The surface our binder covered lay on ADP-ribose pyrophosphatase from the Terrabacteria group. It was built mainly from strands, with a mix of nonpolar and polar side chains, bordered by loops that carried charged residues.

The target sequence, possibly a single domain, was: MVTLGAFAIIFTGQGEVLLSHRVDMDAWNLPGGGVEKGELPNAAVVREVKEETDLDVAVERLVGVYTHTNKDELIFTFLCRIVDGRLQLSNEADRHAYFAPEQIPVNTIPTQVEQVRDALLPGVQPIFRRITAPSIREILGVEKGRGVGTRNSAEKEGR

Our starting point was this 63-residue minibinder: MSKYLRAEIKGLIVIYDREKKILRIANPLGDYVEIKWDAKDETPEDIFINYFGVDESEIEYID

Computed backbone of the complex, before any changes:
């Protein structure tokens, strides 16, 4: 079954991108999620951003349409502008933060790092890209069906 | 029954191959992505209508 996703790229005036840290794994991703039946991708991204961040956004343009070699996914990624609201945590995100594109955490969904880069080089035409990068599970060393997602949170140093 | 469904929406060209069960999304310059889409729980027309906002009357049927 094909999954449709819609994701938002939101920049500050200084060119930093909003990422959300997932509750279910130690990874950052763009705000967004699944497109529901009968829902257009541009409507889905507004709904998902509101649900995950409590921000109200307007879609400015489609950045790109993406597929991934080993997944039945079709992803629409939009450049969005905040029109109202303030960042709030959600059941799906335990942190939100802005990152300069060159300082995006290494544990960010790799296809979405590429999508952020696409947003920084646009003409008005959407990018069409089949992404072959490793999945976040491959980068984090978590395989489907292993059963043990033990997080070693021994990285509690410094502040 | 036609082999392809096609529509244009918001600068995108969406094509569904009924036989191969492949959806293509393209721009007029020929850049595109493709994905296998079996449409098991929906008709091919539902893909265009429900996810791309295409009016049913605007779907072209192509042999």
């Amino acid at each position: 079954m094909v999954t449709l996703g819609a994701f938002a790229i939101i920049f500050t005036g200084q060119g930093e991108v909003l990422l959300s840290h997932r509750v279910d794994m130690d990874a950052w991703n763009l705000p967004g999620g699944g497109v529901e039946k009968g829902e257009l991708p541009n409507a889905a991204v507004v709904r998902e951003v509101k649900e995950e961040t409590d921000l109200d956004v307007a879609v400015e343009r489609l950045v790109g349409v993406y597929t991934h070699t080993n997944k039945d996914e079709l992803i629409f990624t939009f450049l969005c502008r905040i029109v109202d609201g303030r960042l709030q945590l959600s059941n799906e995100a335990d942190r939100h933060a802005y990152f300069a594109p060159e300082q995006i955490p290494v544990n960010t969904i790799p296809t979405q790092v590429e999508q952020v880069r696409d947003a920084l080089l646009p003409g008005v035409q959407p990018i069409f890209r089949r992404i072959t990068a490793p999945s976040i599970r491959e980068i984090l060393g978590v395989e489907k069906g292993r059963g043990v997602g033990t997080r070693n949170s021994a990285e509690k140093e410094g502040r | 029954m036609s082999k392809y469904l096609r529509a244009e929406i918001k600068g995108l060209i969406v094509i569904y191959d009924r036989e191969k069960k492949i959806l293509r999304i393209a721009n007029p310059l020929g850049d595109y992505v493709e994905i296998k889409w079996d449409a098991k729980d929906e008709t091919p027309e539902d893909i265009f209508i429900n996810y791309f906002g295409v009016d049913e009357s605007e779907i072209e049927y192509i042999d």

All the structures here were computed, and every gain, loss or tie was likewise an estimate, never a measurement. A script chose the edits, applying each set to the best design so far, which I'll call the current lead.

At the outset, the binder's Leu12, Ile25, Asn27, Asp31 and Val33 gathered around the target's Phe128. Its Ile35 and Trp37 lay against the target's Val2, while its helix reached the target's loop at Lys37 and Gly38.

## Variant 1

Per the model, p.Pro28Lys/p.Tyr51His probably boosted affinity for the target. Binder position 28, in a loop, made no lasting contact as either residue. In the helix, Tyr51 had rested against the target's Leu4, Val35 and Lys37, and the smaller histidine kept only Lys37. The contacts did not explain the gain, and neither edit could be credited alone. Both were carried forward.

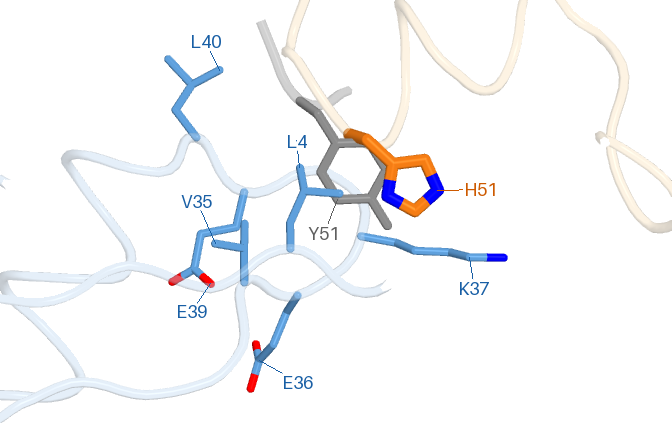
The p.Tyr51His edit near the target's Leu4, Val35 and Lys37, with the old side chain gray, the new one orange and target residues blue. The close-ups each come from a single predicted structure, whose polar contacts are dashed; the text counts only contacts that most of the models share.

## Variant 2

For p.Lys10Asn/p.Leu29Asp/p.Trp37Phe, the predicted effect on binding was strongly unfavorable. The model could not place this variant with confidence, so we had only the old contacts to go on. Among these binder loop residues, Lys10 had hydrogen-bonded to the target's Asn42, Trp37 had covered its Val2 and Leu4, and Leu29 had no regular partner. Losing the bond or shrinking the ring might have mattered, and the lead stayed as it was.

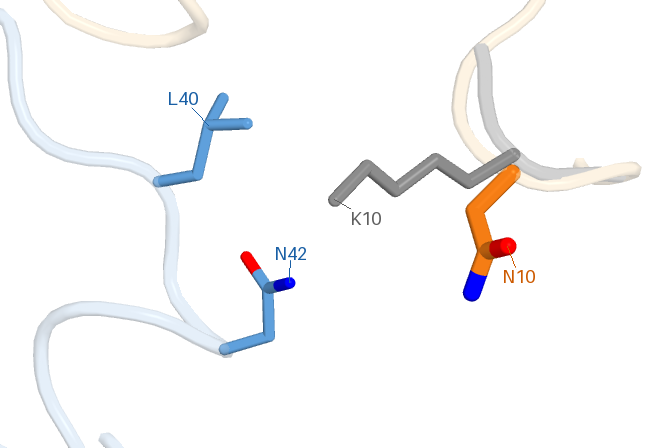
The p.Lys10Asn edit beside the target's Leu40 and Asn42, with the variant laid onto the earlier design's pose.

## Variant 3

Seemingly, p.Ala26Gly/p.Tyr32Lys/p.Glu34Met had higher predicted affinity than the current lead. All three binder positions sat in strands at the fringe of the interface. Residues 26 and 32 grazed the target's Phe128 before and after. Glu34 had brushed the target's Thr67 and Arg130, and methionine brushed only Thr67. Such faint contacts offered no clear reason for the improvement, but all three edits joined the lead.

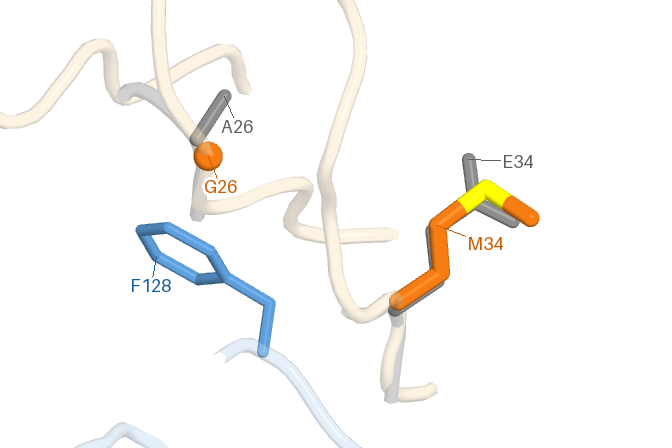
The p.Glu34Met and p.Ala26Gly edits, shown with the target's Phe128.

## Variant 4

When introduced into this binder, p.Ile25Tyr/p.Gly26Ala/p.Asp31Leu severely impaired modelled binding. No reliable pose emerged. In the current lead, the binder's Ile25 had nestled against the target's Val65 and Leu74, and Asp31 against its Phe128. Alanine merely restored the starting residue at 26. A bulky tyrosine may not have fitted where isoleucine did, though the other edits could have contributed. None was kept.

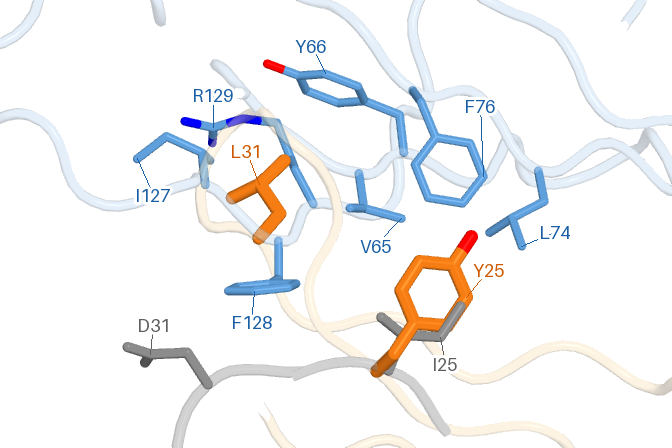
The p.Ile25Tyr and p.Asp31Leu edits near the target's Val65, Leu74 and Phe128, laid onto the earlier design's pose.

## Variant 5

Next, p.Asp31Leu/p.Ile35Val/p.Lys36Glu was expected to weaken the complex greatly. Again the binder's placement was uncertain. Its Ile35, in the fourth strand, had reached the target's Val2, Thr67, Asp72 and Glu73, while Lys36 only skimmed Val2. Valine would offer less packing surface, and glutamate reversed a charge near acidic target residues. Leucine at 31, shared with the previous variant, was also a suspect, but was never tested alone. The lead was unchanged.

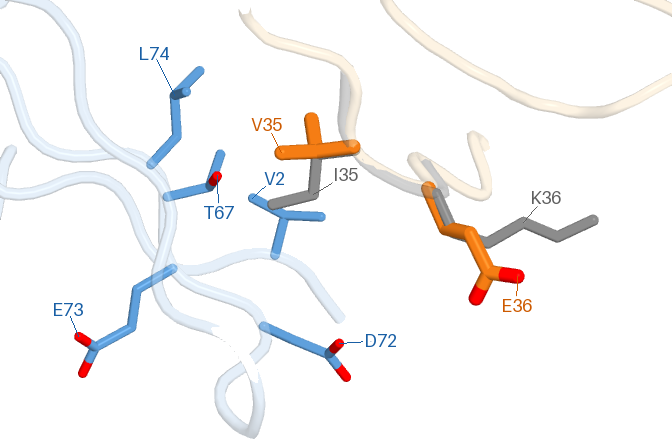
The p.Ile35Val and p.Lys36Glu edits near the target's Val2, Thr67, Asp72 and Glu73, laid onto the earlier design's pose.

## Variant 6

After p.Lys10Ile, the binder showed a predicted gain in affinity over the current lead. By now, its loop residue Lys10 made only glancing contact with the target's Asn42. Isoleucine instead settled against the target's Phe76 and Phe78. Aromatic rings are good partners for a branched hydrocarbon, and burying them together plausibly explained the gain.

The neighbors adjusted too. The binder's Ile9 picked up the target's Leu40, and Asn50 its Lys37. The binder's Ile25 traded the target's Val65 for Phe76, which the binder's Phe52 released. This variant became the lead.

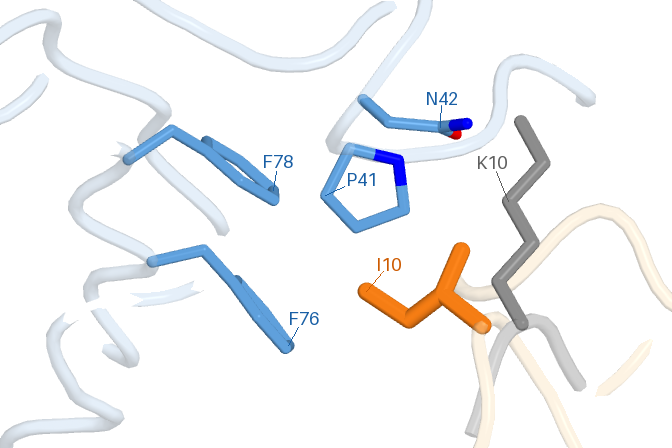
The p.Lys10Ile edit with the target's Asn42, Phe76 and Phe78, the old binder laid onto the new pose.

## Variant 7

By the model's estimate, p.Ile25Val/p.Val33Thr probably lowered affinity. The shorter Val25 kept the target's Leu74 but exchanged Phe76 for Val65, and the binder's Ile10 also lost Phe76. In the next binder strand, Thr33 kept the target's Thr67 and Phe128, swapped Arg129 for Val65, and added a hydrogen bond to Thr67. That bond apparently did not repay the lost nonpolar packing, and the pair was dropped.

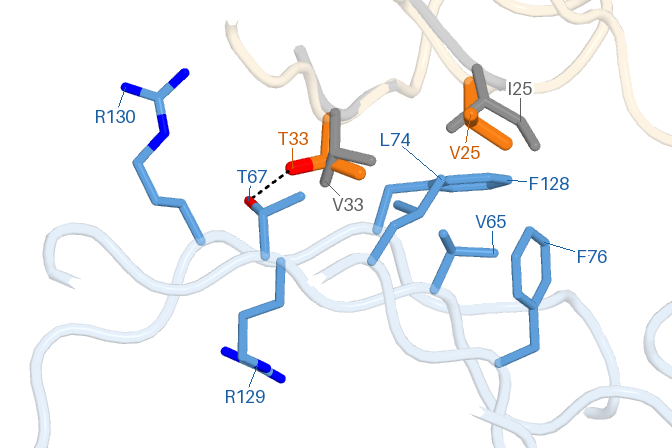
The p.Val33Thr and p.Ile25Val edits among the target's Val65, Thr67, Leu74, Phe76 and Phe128.

## Variant 8

The computed effect of p.Asn27Asp/p.Asp31Glu/p.Asn50His on binding was roughly neutral. Binder positions 27 and 31 stayed against the target's Phe128. His50, like asparagine before it, leaned on the target's Lys37 and hydrogen-bonded to Gly38. That bond joined backbone to backbone, so it needed no particular side chain. With the contacts preserved and nothing gained, the lead stood.

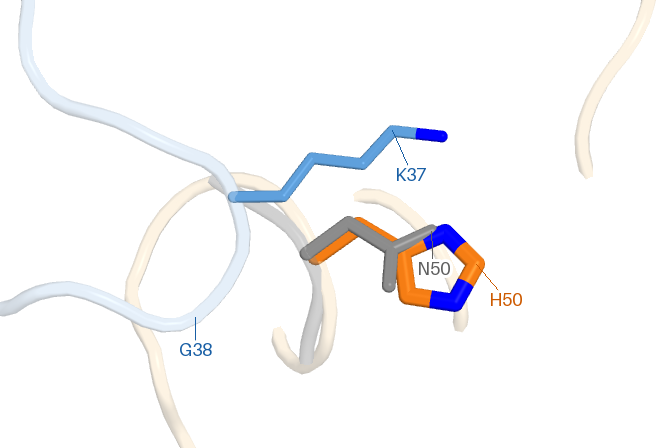
The p.Asn50His edit beside the target's Lys37 and Gly38.

## Variant 9

Compared with the current lead, p.Ile25Val/p.Ile35Phe/p.Ile49Phe appeared to have far lower affinity in the model. The binder's Val25 lost the target's Leu74 and Phe76, touching Val65 instead. Phe35 kept the target's Val2 and Thr67 but left Asp72 and Glu73 for Leu74. Helix position 49 remained only just within reach of the target's Gly38. Once more the binder's Ile10 lost Phe76, suggesting that this packing was easily disturbed. These edits were discarded.

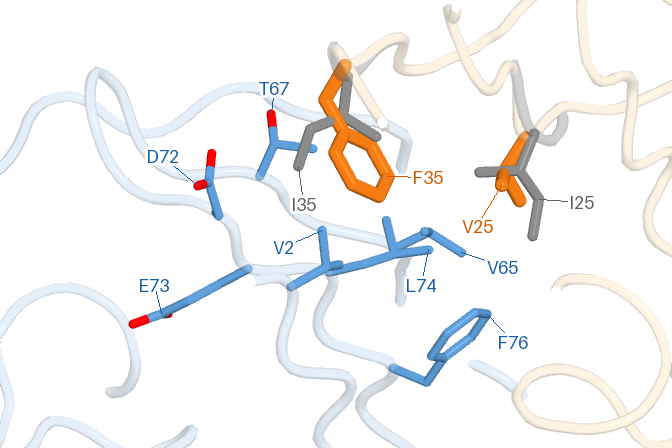
The p.Ile35Phe and p.Ile25Val edits near the target's Val2, Val65, Thr67, Leu74 and Phe76.

## Variant 10

Introduced alone, p.Asp31Glu had essentially no effect on predicted binding. Both acids lay against the target's Phe128, so this binder strand position seemed to have room for an extra methylene but no use for it. The lead kept aspartate.

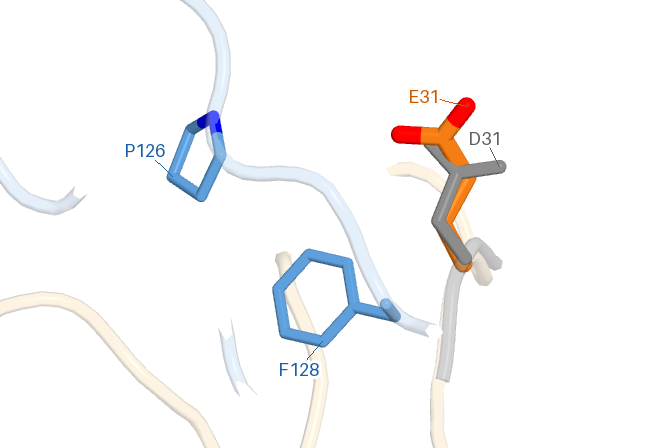
The p.Asp31Glu edit beside the target's Pro126 and Phe128.

## Variant 11

The edit p.Lys32Leu was expected to leave the complex about as strong as before. Like lysine, leucine at this binder strand position only grazed the target's Phe128. A greasy side chain presumably earns little when it has almost nothing to bury against, and lysine stayed.

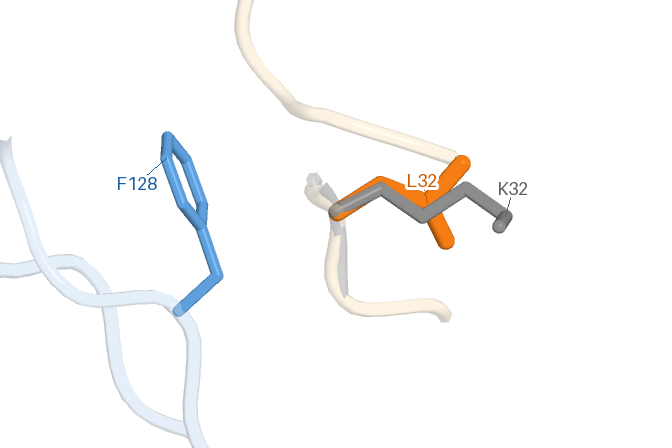
The p.Lys32Leu edit near the target's Phe128.

## Variant 12

With p.Leu12Phe/p.Gly53Lys, the binder showed a large predicted loss in affinity. Leu12, in its second strand, had fitted among the target's Leu62, Phe76 and Phe128, and phenylalanine kept only the two rings. Loop residue Lys53 made firmer contact with the target's Leu40 than glycine had. Meanwhile, the binder's Ile9 lost Leu40, and Ile10 lost both Phe76 and Phe78. Either edit might have displaced that loop, and neither was retained.

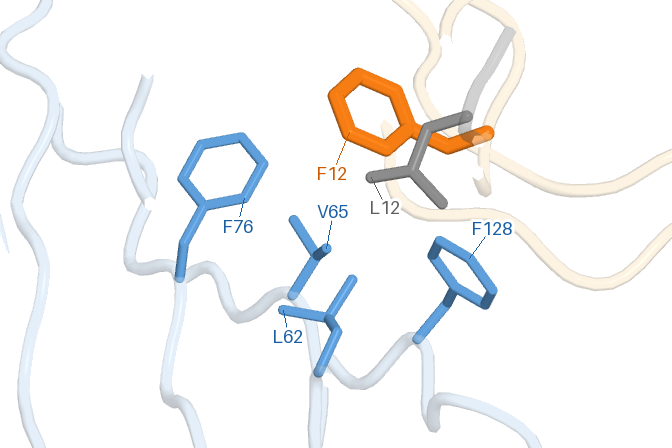
The p.Leu12Phe edit among the target's Leu62, Val65, Phe76 and Phe128.

## Variant 13

According to the model, p.Ile9Thr/p.Leu23Tyr/p.Asn50Asp probably reduced affinity sharply. The binder's Asp50 kept its contacts and added a salt bridge to the target's Lys37. However, the smaller, polar Thr9 hardly reached the target's Leu40, and Tyr23 lost leucine's faint touch on Leu74. The binder's Ile10, Ile25 and Phe52 also came away from the target's Phe78, Phe76 and Leu4, respectively. The lost packing seemed to outweigh the charge pair, and the lead held.

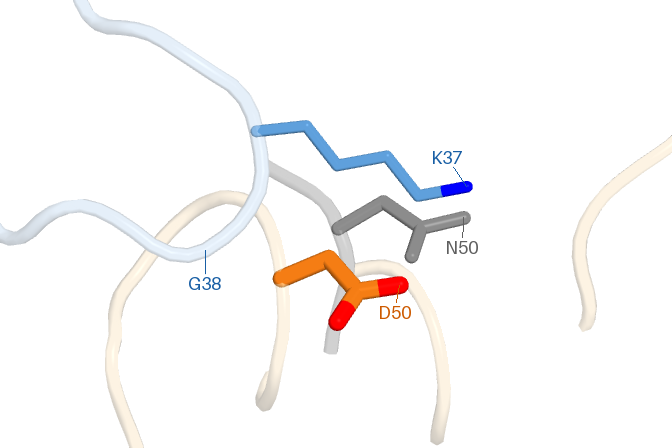
The p.Asn50Asp edit beside the target's Lys37 and Gly38.

## Variant 14

For p.Ile10His, the predicted effect on binding was unfavorable. Histidine found no stable partner where isoleucine had met the target's Phe76 and Phe78. The contacts that the binder's Ile9, Ile25 and Asn50 had gained alongside isoleucine disappeared too. A polar ring was apparently no substitute for a hydrocarbon here, so isoleucine remained.

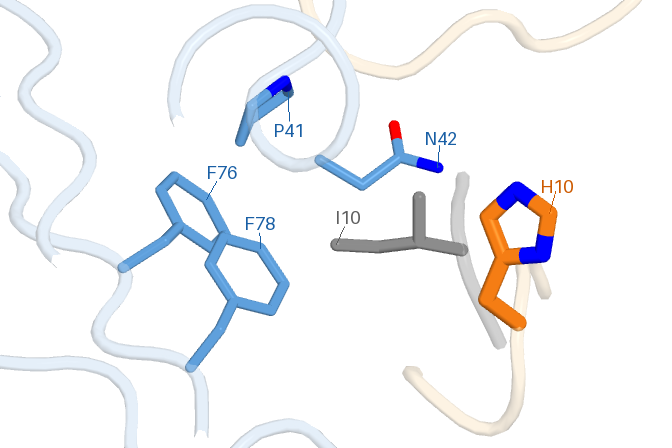
The p.Ile10His edit with the target's Pro41, Asn42, Phe76 and Phe78.

## Variant 15

On its own, p.Leu12Phe seemed to have much lower computed affinity than the current lead. Phenylalanine touched the same target residues as leucine: Leu62, Phe76 and Phe128. Yet the binder's Ile9 again lost the target's Leu40, and Ile10 lost Phe76 and Phe78, despite new contacts elsewhere. The larger ring may have propped the neighboring loop away from the target. This edit was thus enough for a large loss without lysine at 53, and leucine stayed.

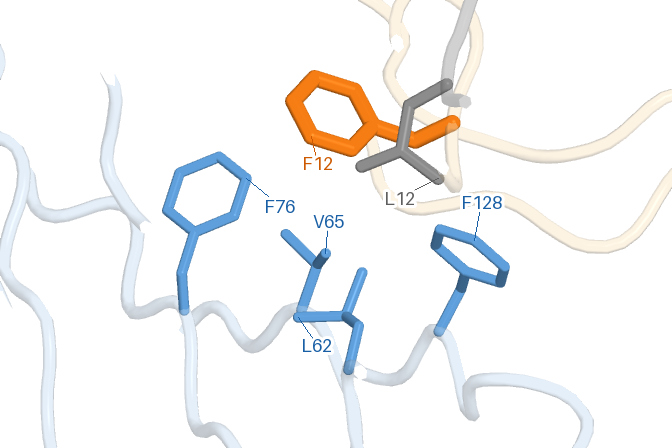
The p.Leu12Phe edit with the target's Leu62, Val65, Phe76 and Phe128.

## Variant 16

When placed in the binder, p.Ile10Glu impaired modelled binding. Glutamate gave up the target's Phe76 and Phe78 and made no persistent contact, and the binder's Ile9, Ile25 and Asn50 lost the same partners as with histidine. Lysine, histidine and glutamate had now each fared worse than isoleucine, which suggested a need for nonpolar character at this position. The edit was not kept.

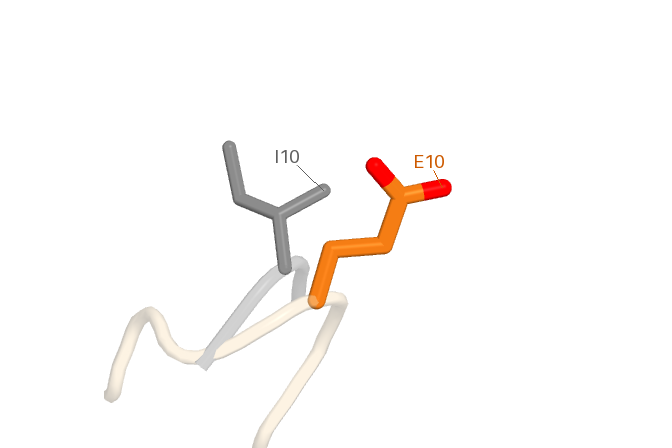
The p.Ile10Glu edit, with the old binder laid onto the new pose and no target residue close enough to be drawn.

## The resulting design

The best design overall was variant 6, carrying p.Lys10Ile/p.Ala26Gly/p.Pro28Lys/p.Tyr32Lys/p.Glu34Met/p.Tyr51His. It was predicted to bind far better than the start, with a confidently modelled interface.

Its sequence was: MSKYLRAEIIGLIVIYDREKKILRIGNKLGDKVMIKWDAKDETPEDIFINHFGVDESEIEYID

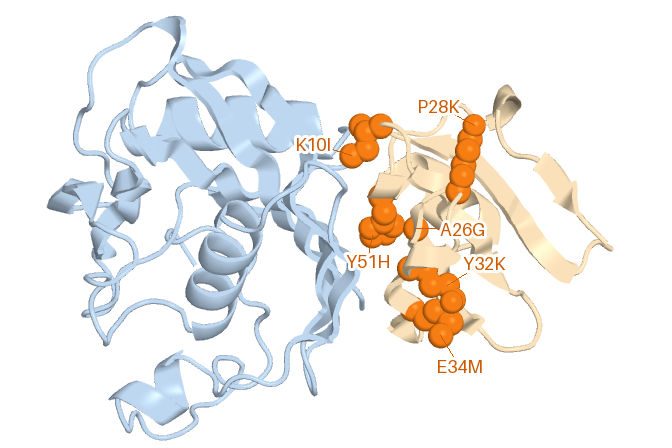
The whole final complex, with the target pale blue, the binder pale orange and side chains that differ from the start as orange spheres.

So what did this target want? Above all, the predictions favored well-fitted aliphatic side chains against its aromatic residues. The clearest cases were the binder's Ile10, on the target's Phe76 and Phe78, and Leu12, among its Leu62, Phe76 and Phe128. They also favored keeping the binder's Ile9 on the target's Leu40, Ile25 on Leu74 and Phe76, Val33 on Thr67 and Phe128, and Ile35 and Trp37 around Val2, although those positions were only ever edited in combination. The binder's Phe52, never edited, completed the packing on the target's Leu4 and Leu74.

The rim was more forgiving. Binder position 31 accepted either acid, 32 took lysine or leucine, and 27 and 50 tolerated a joint polar swap that preserved the backbone bond to the target's Gly38. The predictions argued against polar or charged residues at binder position 10, phenylalanine at 12, and any new hydrogen bond or salt bridge that came at the cost of nonpolar packing.